Mutations in a minibinder against a bacterial methionine sulfoxide reductase

The binder covered a surface of loops and short strand segments on bacterial peptide-methionine (R)-S-oxide reductase, where aromatic and aliphatic side chains lay beside charged ones. All structures and binding outcomes described here came from computation, and none was measured.

Target sequence: MKRRTFLDRLVGLAVLPLTLTELPLASAAVDSNSIEFLQANWRNLLSVSATIATDTTPLELDLKKWRNRLSPEAFNVLFEEATERPFSSDLNEEKRSGIFVCRACHLPLFSSEMKYDSGTGWPSFFVNIPGHLKTKNDFKLIWPRTEYHCVKCGGHQGHVFKDGPKPTGDRWCNNGVALRFIPAD

Starting binder, 66 residues: MSREEREVRRMIRKTLRILRKHGLSREYREFKRFVRRNGENLTSESIYDYISRFLSKKLYKVLGVP

A model of the two together, with the target as the first chain:
Amino acid sequence: MKRRTFLDRLVGLAVLPLTLTELPLASAAVDSNSIEFLQANWRNLLSVSATIATDTTPLELDLKKWRNRLSPEAFNVLFEEATERPFSSDLNEEKRSGIFVCRACHLPLFSSEMKYDSGTGWPSFFVNIPGHLKTKNDFKLIWPRTEYHCVKCGGHQGHVFKDGPKPTGDRWCNNGVALRFIPAD
Amino acid sequence: MSREEREVRRMIRKTLRILRKHGLSREYREFKRFVRRNGENLTSESIYDYISRFLSKKLYKVLGVP
Repeated sequence: MKRRTFLDRLVGLAVLPLTLTELPLASAAVDSNSIEFLQANWRNLLSVSATIATDTTPLELDLKKWRNRLSPEAFNVLFEEATERPFSSDLNEEKRSGIFVCRACHLPLFSSEMKYDSGTGWPSFFVNIPGHLKTKNDFKLIWPRTEYHCVKCGGHQGHVFKDGPKPTGDRWCNNGVALRFIPAD
Repeated sequence: MSREEREVRRMIRKTLRILRKHGLSREYREFKRFVRRNGENLTSESIYDYISRFLSKKLYKVLGVP
């Protein structure tokens, strides 16, 4: 069919509409915090000096190594599934651009653009880096919760809920002591 | 009465008891409304989903867990 209706509208609006809207990519990048964009582009926030795990190949479990490398609080959360007290982590107030990695294996788990203030006293994220976290059912309470952990070292990170902000509706509720923040350059 | 129906009733009673015990009156009324709206269509899974969507922040705060 003919494109006359489309061309007629463009001719009628040819005063100067294209000068301000000719950069839809820039407008989309500014206005869009789409989940796909955040998940595809987290490396843009990675410092050039960062030392991170670069693959998800599972590590052999070595509790002596982790106990030696980690503080007692971090070890207890990551490998004995303890929970830090609410409001105890400085990461609750962390606002800089950068990447949150597993404190044990340094696998990137979230970017700063995925973080939000949930008011719960634990660092919270509305989305995660795909493929780097694994979930399981947790039956410690009378209601099951969904636990998540790092796929590489198996270290416990926290629980995910469905009371988070749009667009995901998810709240990845993380123990701050199980994370290390690497600021962007 | 099926095993599923007994489990659902137990979950509802325990949830209401905890909400009342901790003074979560708004959440108590909203959960009762949810139960009434769904009637016999309730499952353990639908109750767990509701809790995760609408109750978890306040409920787990009073229980001292994330």

Helices 1 and 3 of the binder met the target loop carrying I142 and W143. Helix 3 continued along target F161, K162 and D163, and the C-terminal tail reached target T83 and W122. Each mutant was made from and compared with the template, meaning the best design up to that point. Mutations always refer to the binder.

1. L59A was predicted to weaken binding greatly. The leucine, in helix 3, had packed against target W143, and the mutant could not be placed on the target with confidence. Alanine was probably too short to cover the indole ring, leaving a gap in the hydrophobic contact.

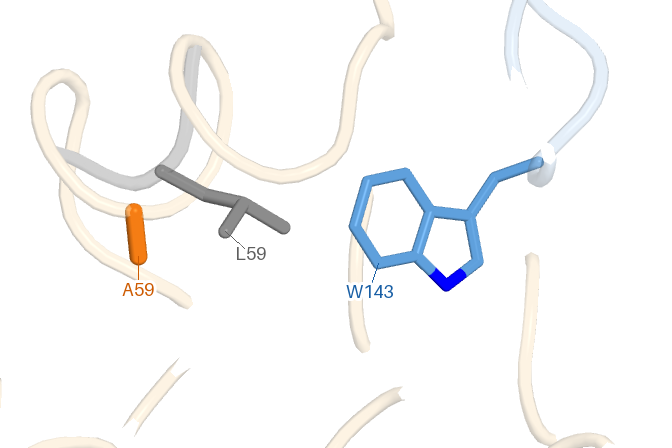
L59A beside target W143, with the mutant overlaid on the earlier design's pose, the old side chain in gray, the new one in orange and the target in blue. Throughout, dashed lines are the polar contacts of just the one model drawn; only those that persist from model to model count as bonds in the text.

2. S56E+P66L was computed to be strongly unfavorable. S56 in helix 3 had lain against target F161 and hydrogen-bonded to D163, while the terminal P66 had rested on target T83 and W122. No reliable binding mode emerged. A glutamate beside D163 could have replaced a hydrogen bond with charge repulsion, but its effect could not be separated from that of the leucine.

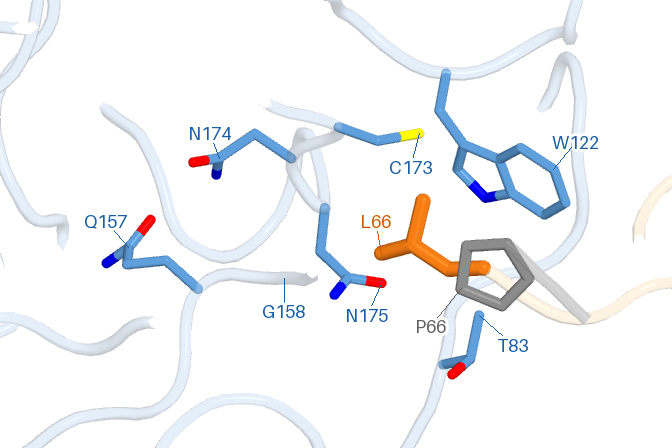
P66L with target T83, W122, G158, C173 and nearby residues.

3. For D49Y+L59W, the prediction was weaker binding. These helix 3 mutations removed the acid that formed a salt bridge with target K162 and put a much bulkier side chain where leucine had met target W143. The mutant's placement was uncertain, and lost charge pairing, crowding or both could have been responsible.

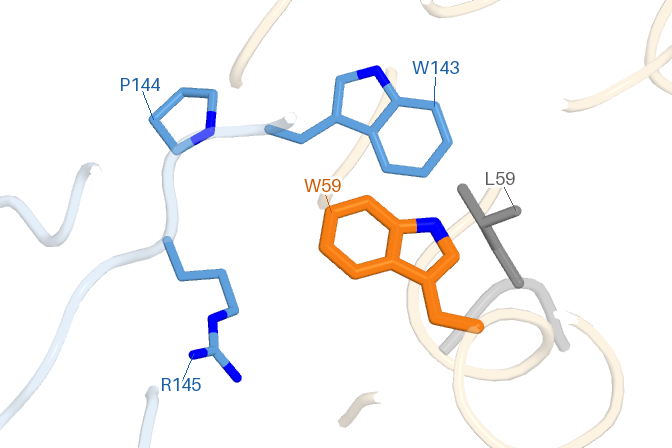
L59W with target W143, P144 and R145.

4. S52A was computed to be unfavorable. This helix 3 serine had packed against target K162 and hydrogen-bonded to its backbone, and the two main chains had also been linked at target D163. The mutant yielded no dependable model of the complex. Since alanine differs from serine only by the hydroxyl, that group probably helped hold the helix against the target backbone.

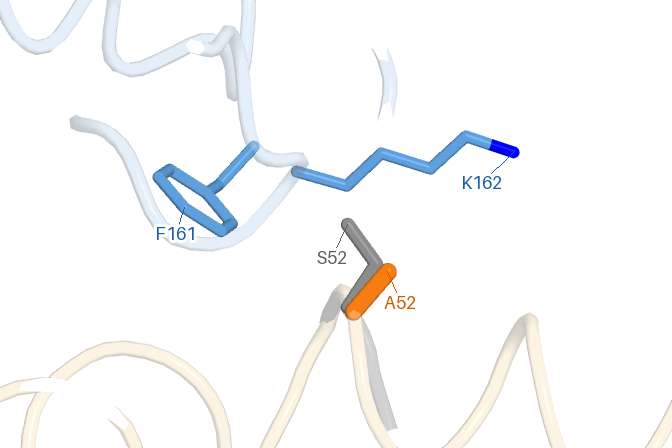
S52A with target F161 and K162.

5. K57E was predicted to weaken binding. From helix 3, K57 had lain against target T120, D163 and R171, with a hydrogen bond from its backbone to D163. The mutant's position was left unresolved. Glutamate offered less hydrocarbon for packing and put a negative charge near D163, which may have outweighed any attraction to R171.

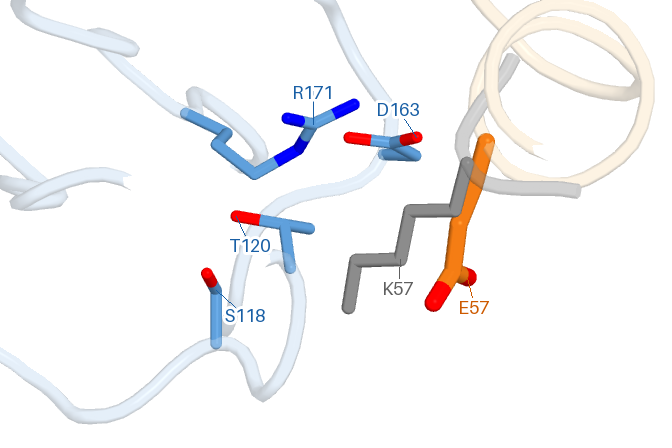
K57E with target S118, T120, D163 and R171.

6. With S52E+K57Q, a large loss of binding was predicted, and no trustworthy pose was found. The pair removed both the hydroxyl that had bonded to the backbone of target K162 and the lysine beside target D163. The result agreed with the single mutants at these positions, although neither mutation's share was known. The starting design remained the template.

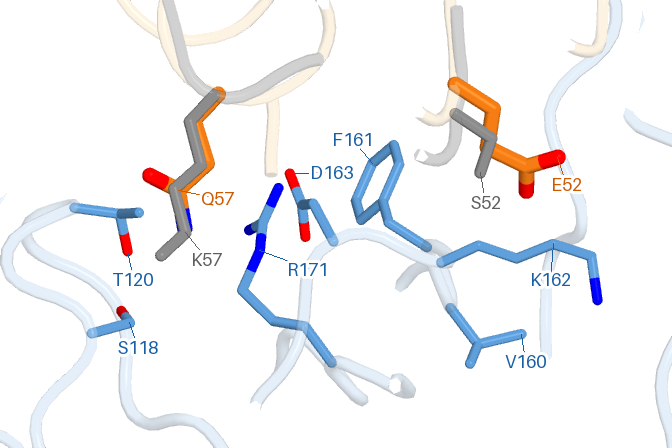
K57Q and S52E with target T120, F161, K162, D163, R171 and nearby residues.

7. Y60F+P66H was computed to be strongly favorable. In helix 3, F60 kept the tyrosine's packing on target L141, W143, R145 and F161. At the terminus, H66 retained the contacts with target T83, W122 and R145 and also reached G158, C173 and N174. It added hydrogen bonds to N175 and the backbone of C173, and one from its own backbone to H159. Elsewhere, binder M11 and K14 gained packing on target I142 and W143, respectively, while binder T15 lost its packing on W143. The new hydrogen bonds suggested a role for histidine, though this mutant alone could not apportion the gain. It became the template.

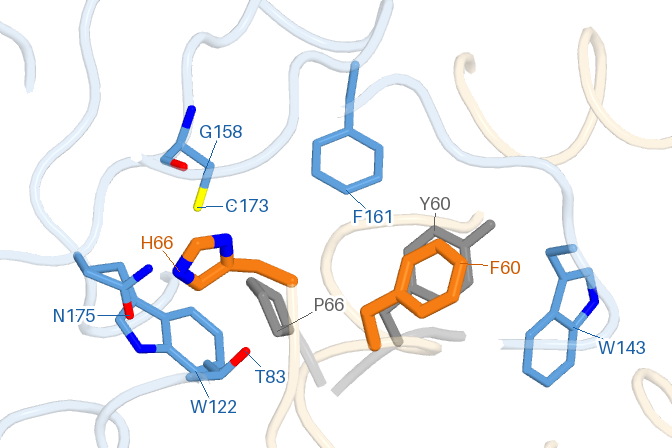
P66H and Y60F with target T83, W122, W143, G158, F161, C173 and N175.

8. R10H was predicted to weaken binding sharply. In the template, this helix 1 arginine packed on target I142, whereas histidine made no persistent contact with the target. Binder K14 and Y48 also lost their packing on target W143. The shorter side chain apparently could not reach the loop, which may have loosened the contacts around it.

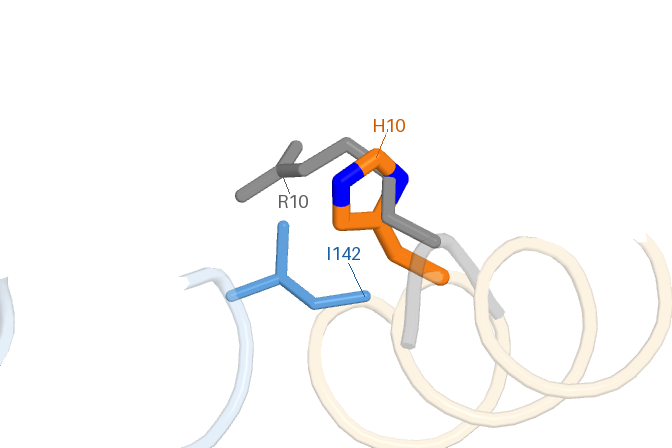
R10H with target I142.

9. V65I was computed to be highly unfavorable. The valine, in the tail, had only grazed target T83, W122, L141 and R145. Isoleucine packed on L141, but binder K14 and Y48 no longer packed on target W143. The extra carbon may have shifted the binder in a tight space, although the contacts did not clearly account for so large an effect.

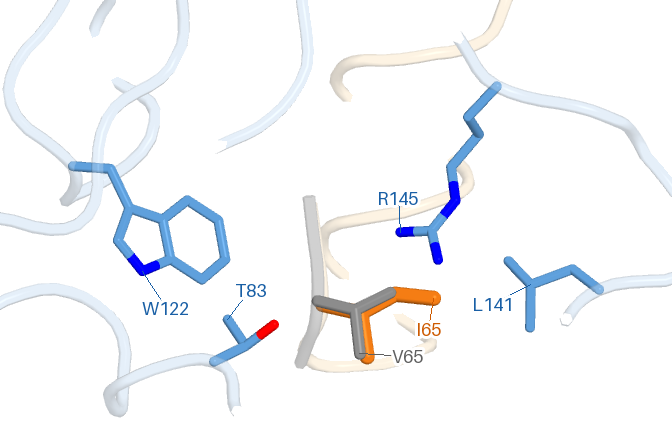
V65I with target T83, W122, L141 and R145.

10. Weaker binding was predicted for R53K. The helix 3 arginine had packed on target K162 despite the closeness of their positive charges. Lysine kept the packing and avoided that close approach of charges, so the contacts did not explain the loss.

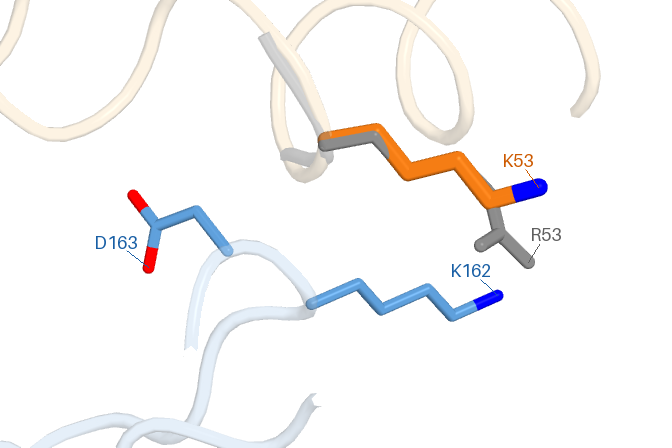
R53K with target K162 and D163.

11. K61S was predicted to strengthen binding. K61, in helix 3, had packed on target F87 and hydrogen-bonded to the backbone of G119, while serine merely brushed target T120 and W122. The gain therefore did not come with added contact. One possibility was that holding a flexible, charged lysine there had cost more than it returned. The mutation was carried into the template.

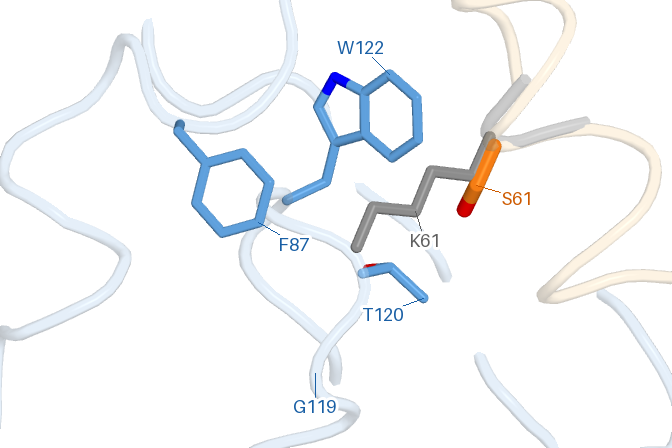
K61S with target F87, G119, T120 and W122.

12. H66P, which restored the original terminal residue, was computed to be strongly unfavorable. Proline packed on target T83, W122 and C173 and kept the backbone hydrogen bonds to R145 and H159. It lost the hydrogen bonds to C173 and N175 and the packing on G158 and N174. Binder I51 gained contact with target W143, and binder M11 lost contact with I142. Because F60 was still present, this mutant isolated the value of H66, which probably came from an imidazole able both to fill the site and to hydrogen-bond within it.

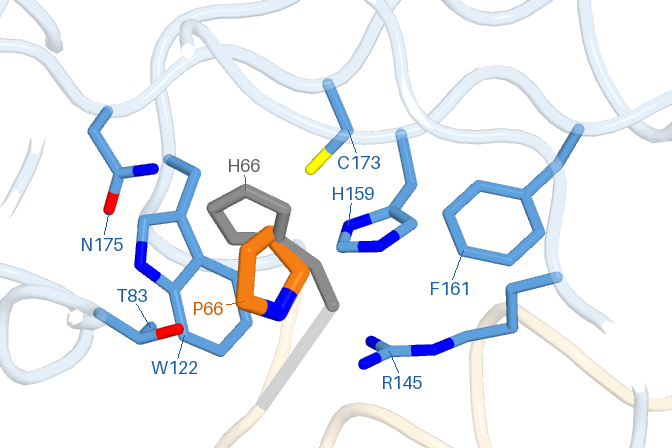
H66P with target T83, W122, R145, H159, F161, C173 and N175.

13. Y48M left predicted binding essentially unchanged. The helix 3 tyrosine had packed on target W143, P144 and R145. Methionine kept the contacts with W143 and P144, and binder M11 also came to rest on P144. A flexible hydrophobic chain thus seemed to serve about as well as an aromatic ring, and the template kept Y48.

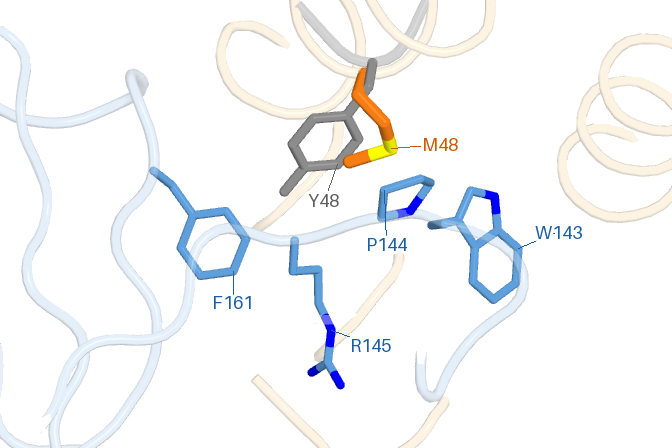
Y48M with target W143, P144, R145 and F161.

14. E7Y was computed to be favorable. The glutamate, early in helix 1, had made no lasting contact with the target. Tyrosine packed on target I142 and hydrogen-bonded to its backbone, and binder M11 gained packing on target P144. A ring tipped with a hydroxyl plausibly suited a spot offering both a greasy side chain and an available backbone group. This mutant became the template.

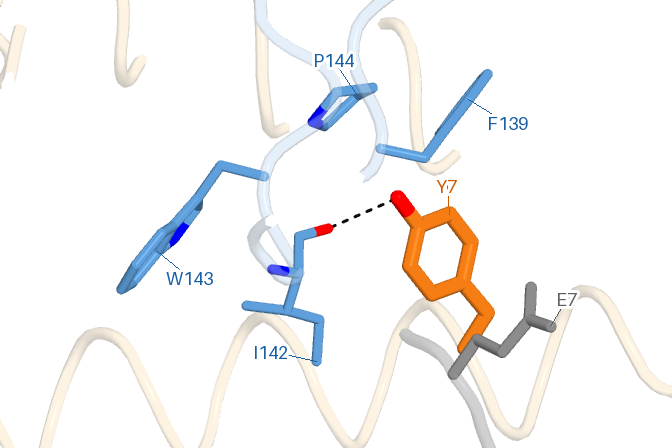
E7Y with target F139, I142, W143 and P144.

15. A steep fall in binding was predicted for F60M. Methionine still packed on target L141, W143 and F161 but no longer on R145. Binder Y7 and K14 lost packing on target I142 and W143, respectively, although binder I51 gained contact with W143. The flexible chain probably filled this site less well than a flat, rigid ring.

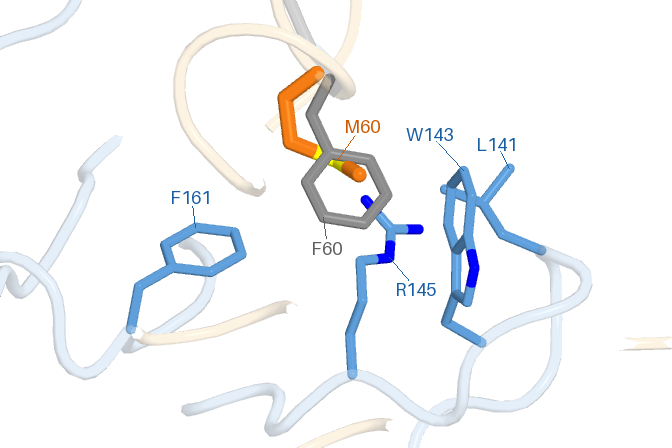
F60M with target L141, W143, R145 and F161.

16. F60W was predicted to weaken binding greatly. Tryptophan packed on target W143, R145 and F161 but lost L141, and binder M11 came away from target I142. Together with the methionine result, this suggested that the site needed the size and shape of a single six-membered ring.

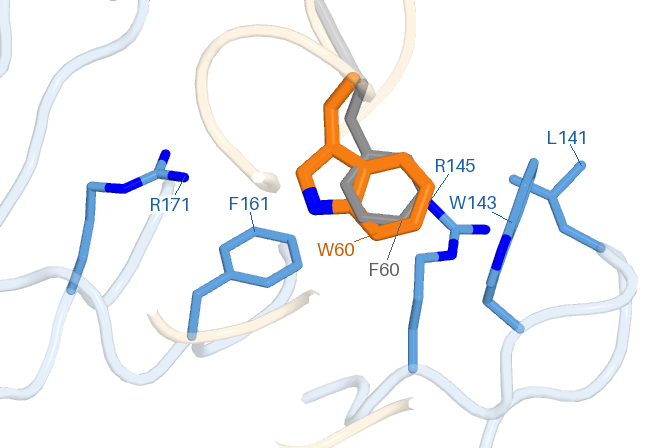
F60W with target L141, W143, R145, F161 and R171.

17. R53P was computed to be highly unfavorable, and the complex could not be modelled with confidence. The mutation removed the arginine that packed on target K162 and placed proline within helix 3. Proline cannot donate a backbone hydrogen bond, so it probably also distorted the segment that presented binder S52, S56 and K57 to the target.

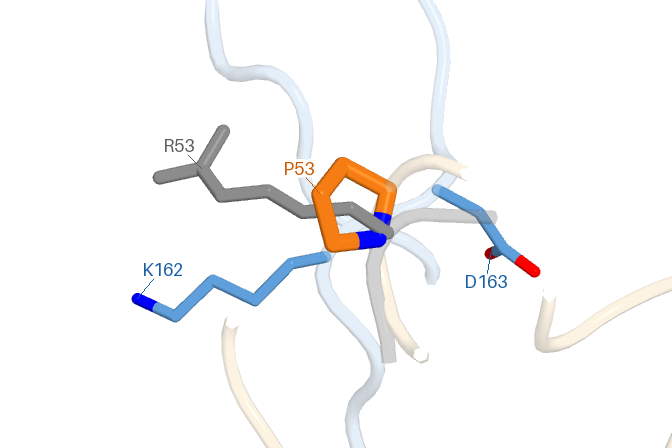
R53P with target K162 and D163.

18. S61L had no appreciable effect on predicted binding. Serine had made only glancing contact with target W122, whereas leucine packed on both P86 and W122. The extra packing brought no evident benefit, which suggested that the earlier gain here came from removing lysine rather than from anything specific to serine. The template kept S61.

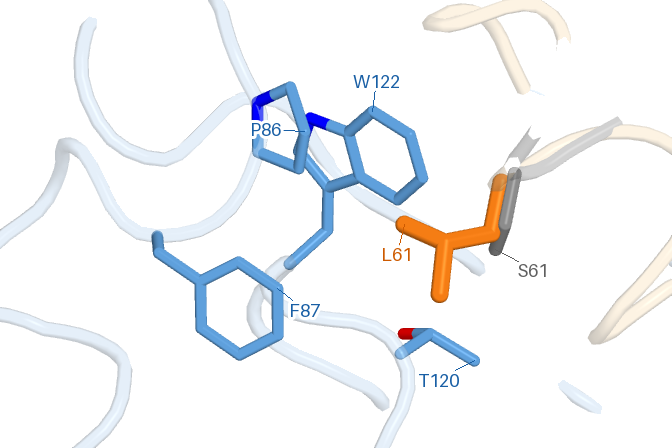
S61L with target P86, F87, T120 and W122.

The best design overall carried E7Y+Y60F+K61S+P66H. Its interface was modelled with confidence, and it was predicted to bind far more strongly than the starting design.

Final binder: MSREERYVRRMIRKTLRILRKHGLSREYREFKRFVRRNGENLTSESIYDYISRFLSKKLFSVLGVH

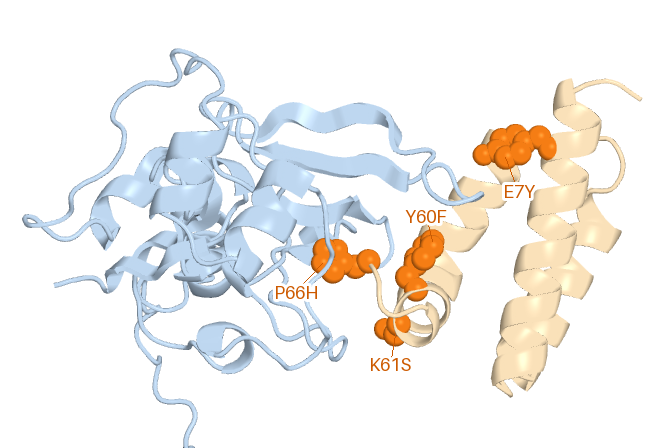
The whole final complex, with the target in pale blue, the binder in pale orange and the side chains that differ from the start as orange spheres.

The predictions favored a binder that surrounded target W143 with well-fitted hydrophobic side chains. Leucine suited binder position 59, a phenyl ring suited 60, and either tyrosine or methionine served at 48. Beside target I142, they favored tyrosine at binder position 7 and arginine at 10. Along target F161 to D163, they favored the hydroxyl of binder S52, together with R53 and K57. Binder D49 and S56 also made polar contacts there but were changed only in double mutants. At the terminus, they favored histidine at 66, hydrogen-bonded to target C173 and N175.

The predictions argued against shrinking L59, putting methionine or tryptophan at 60, enlarging V65 to isoleucine, reversing the charge at 57 and placing proline at 53 or 66. At position 61 they favored an uncharged residue over lysine, with little to choose between serine and leucine.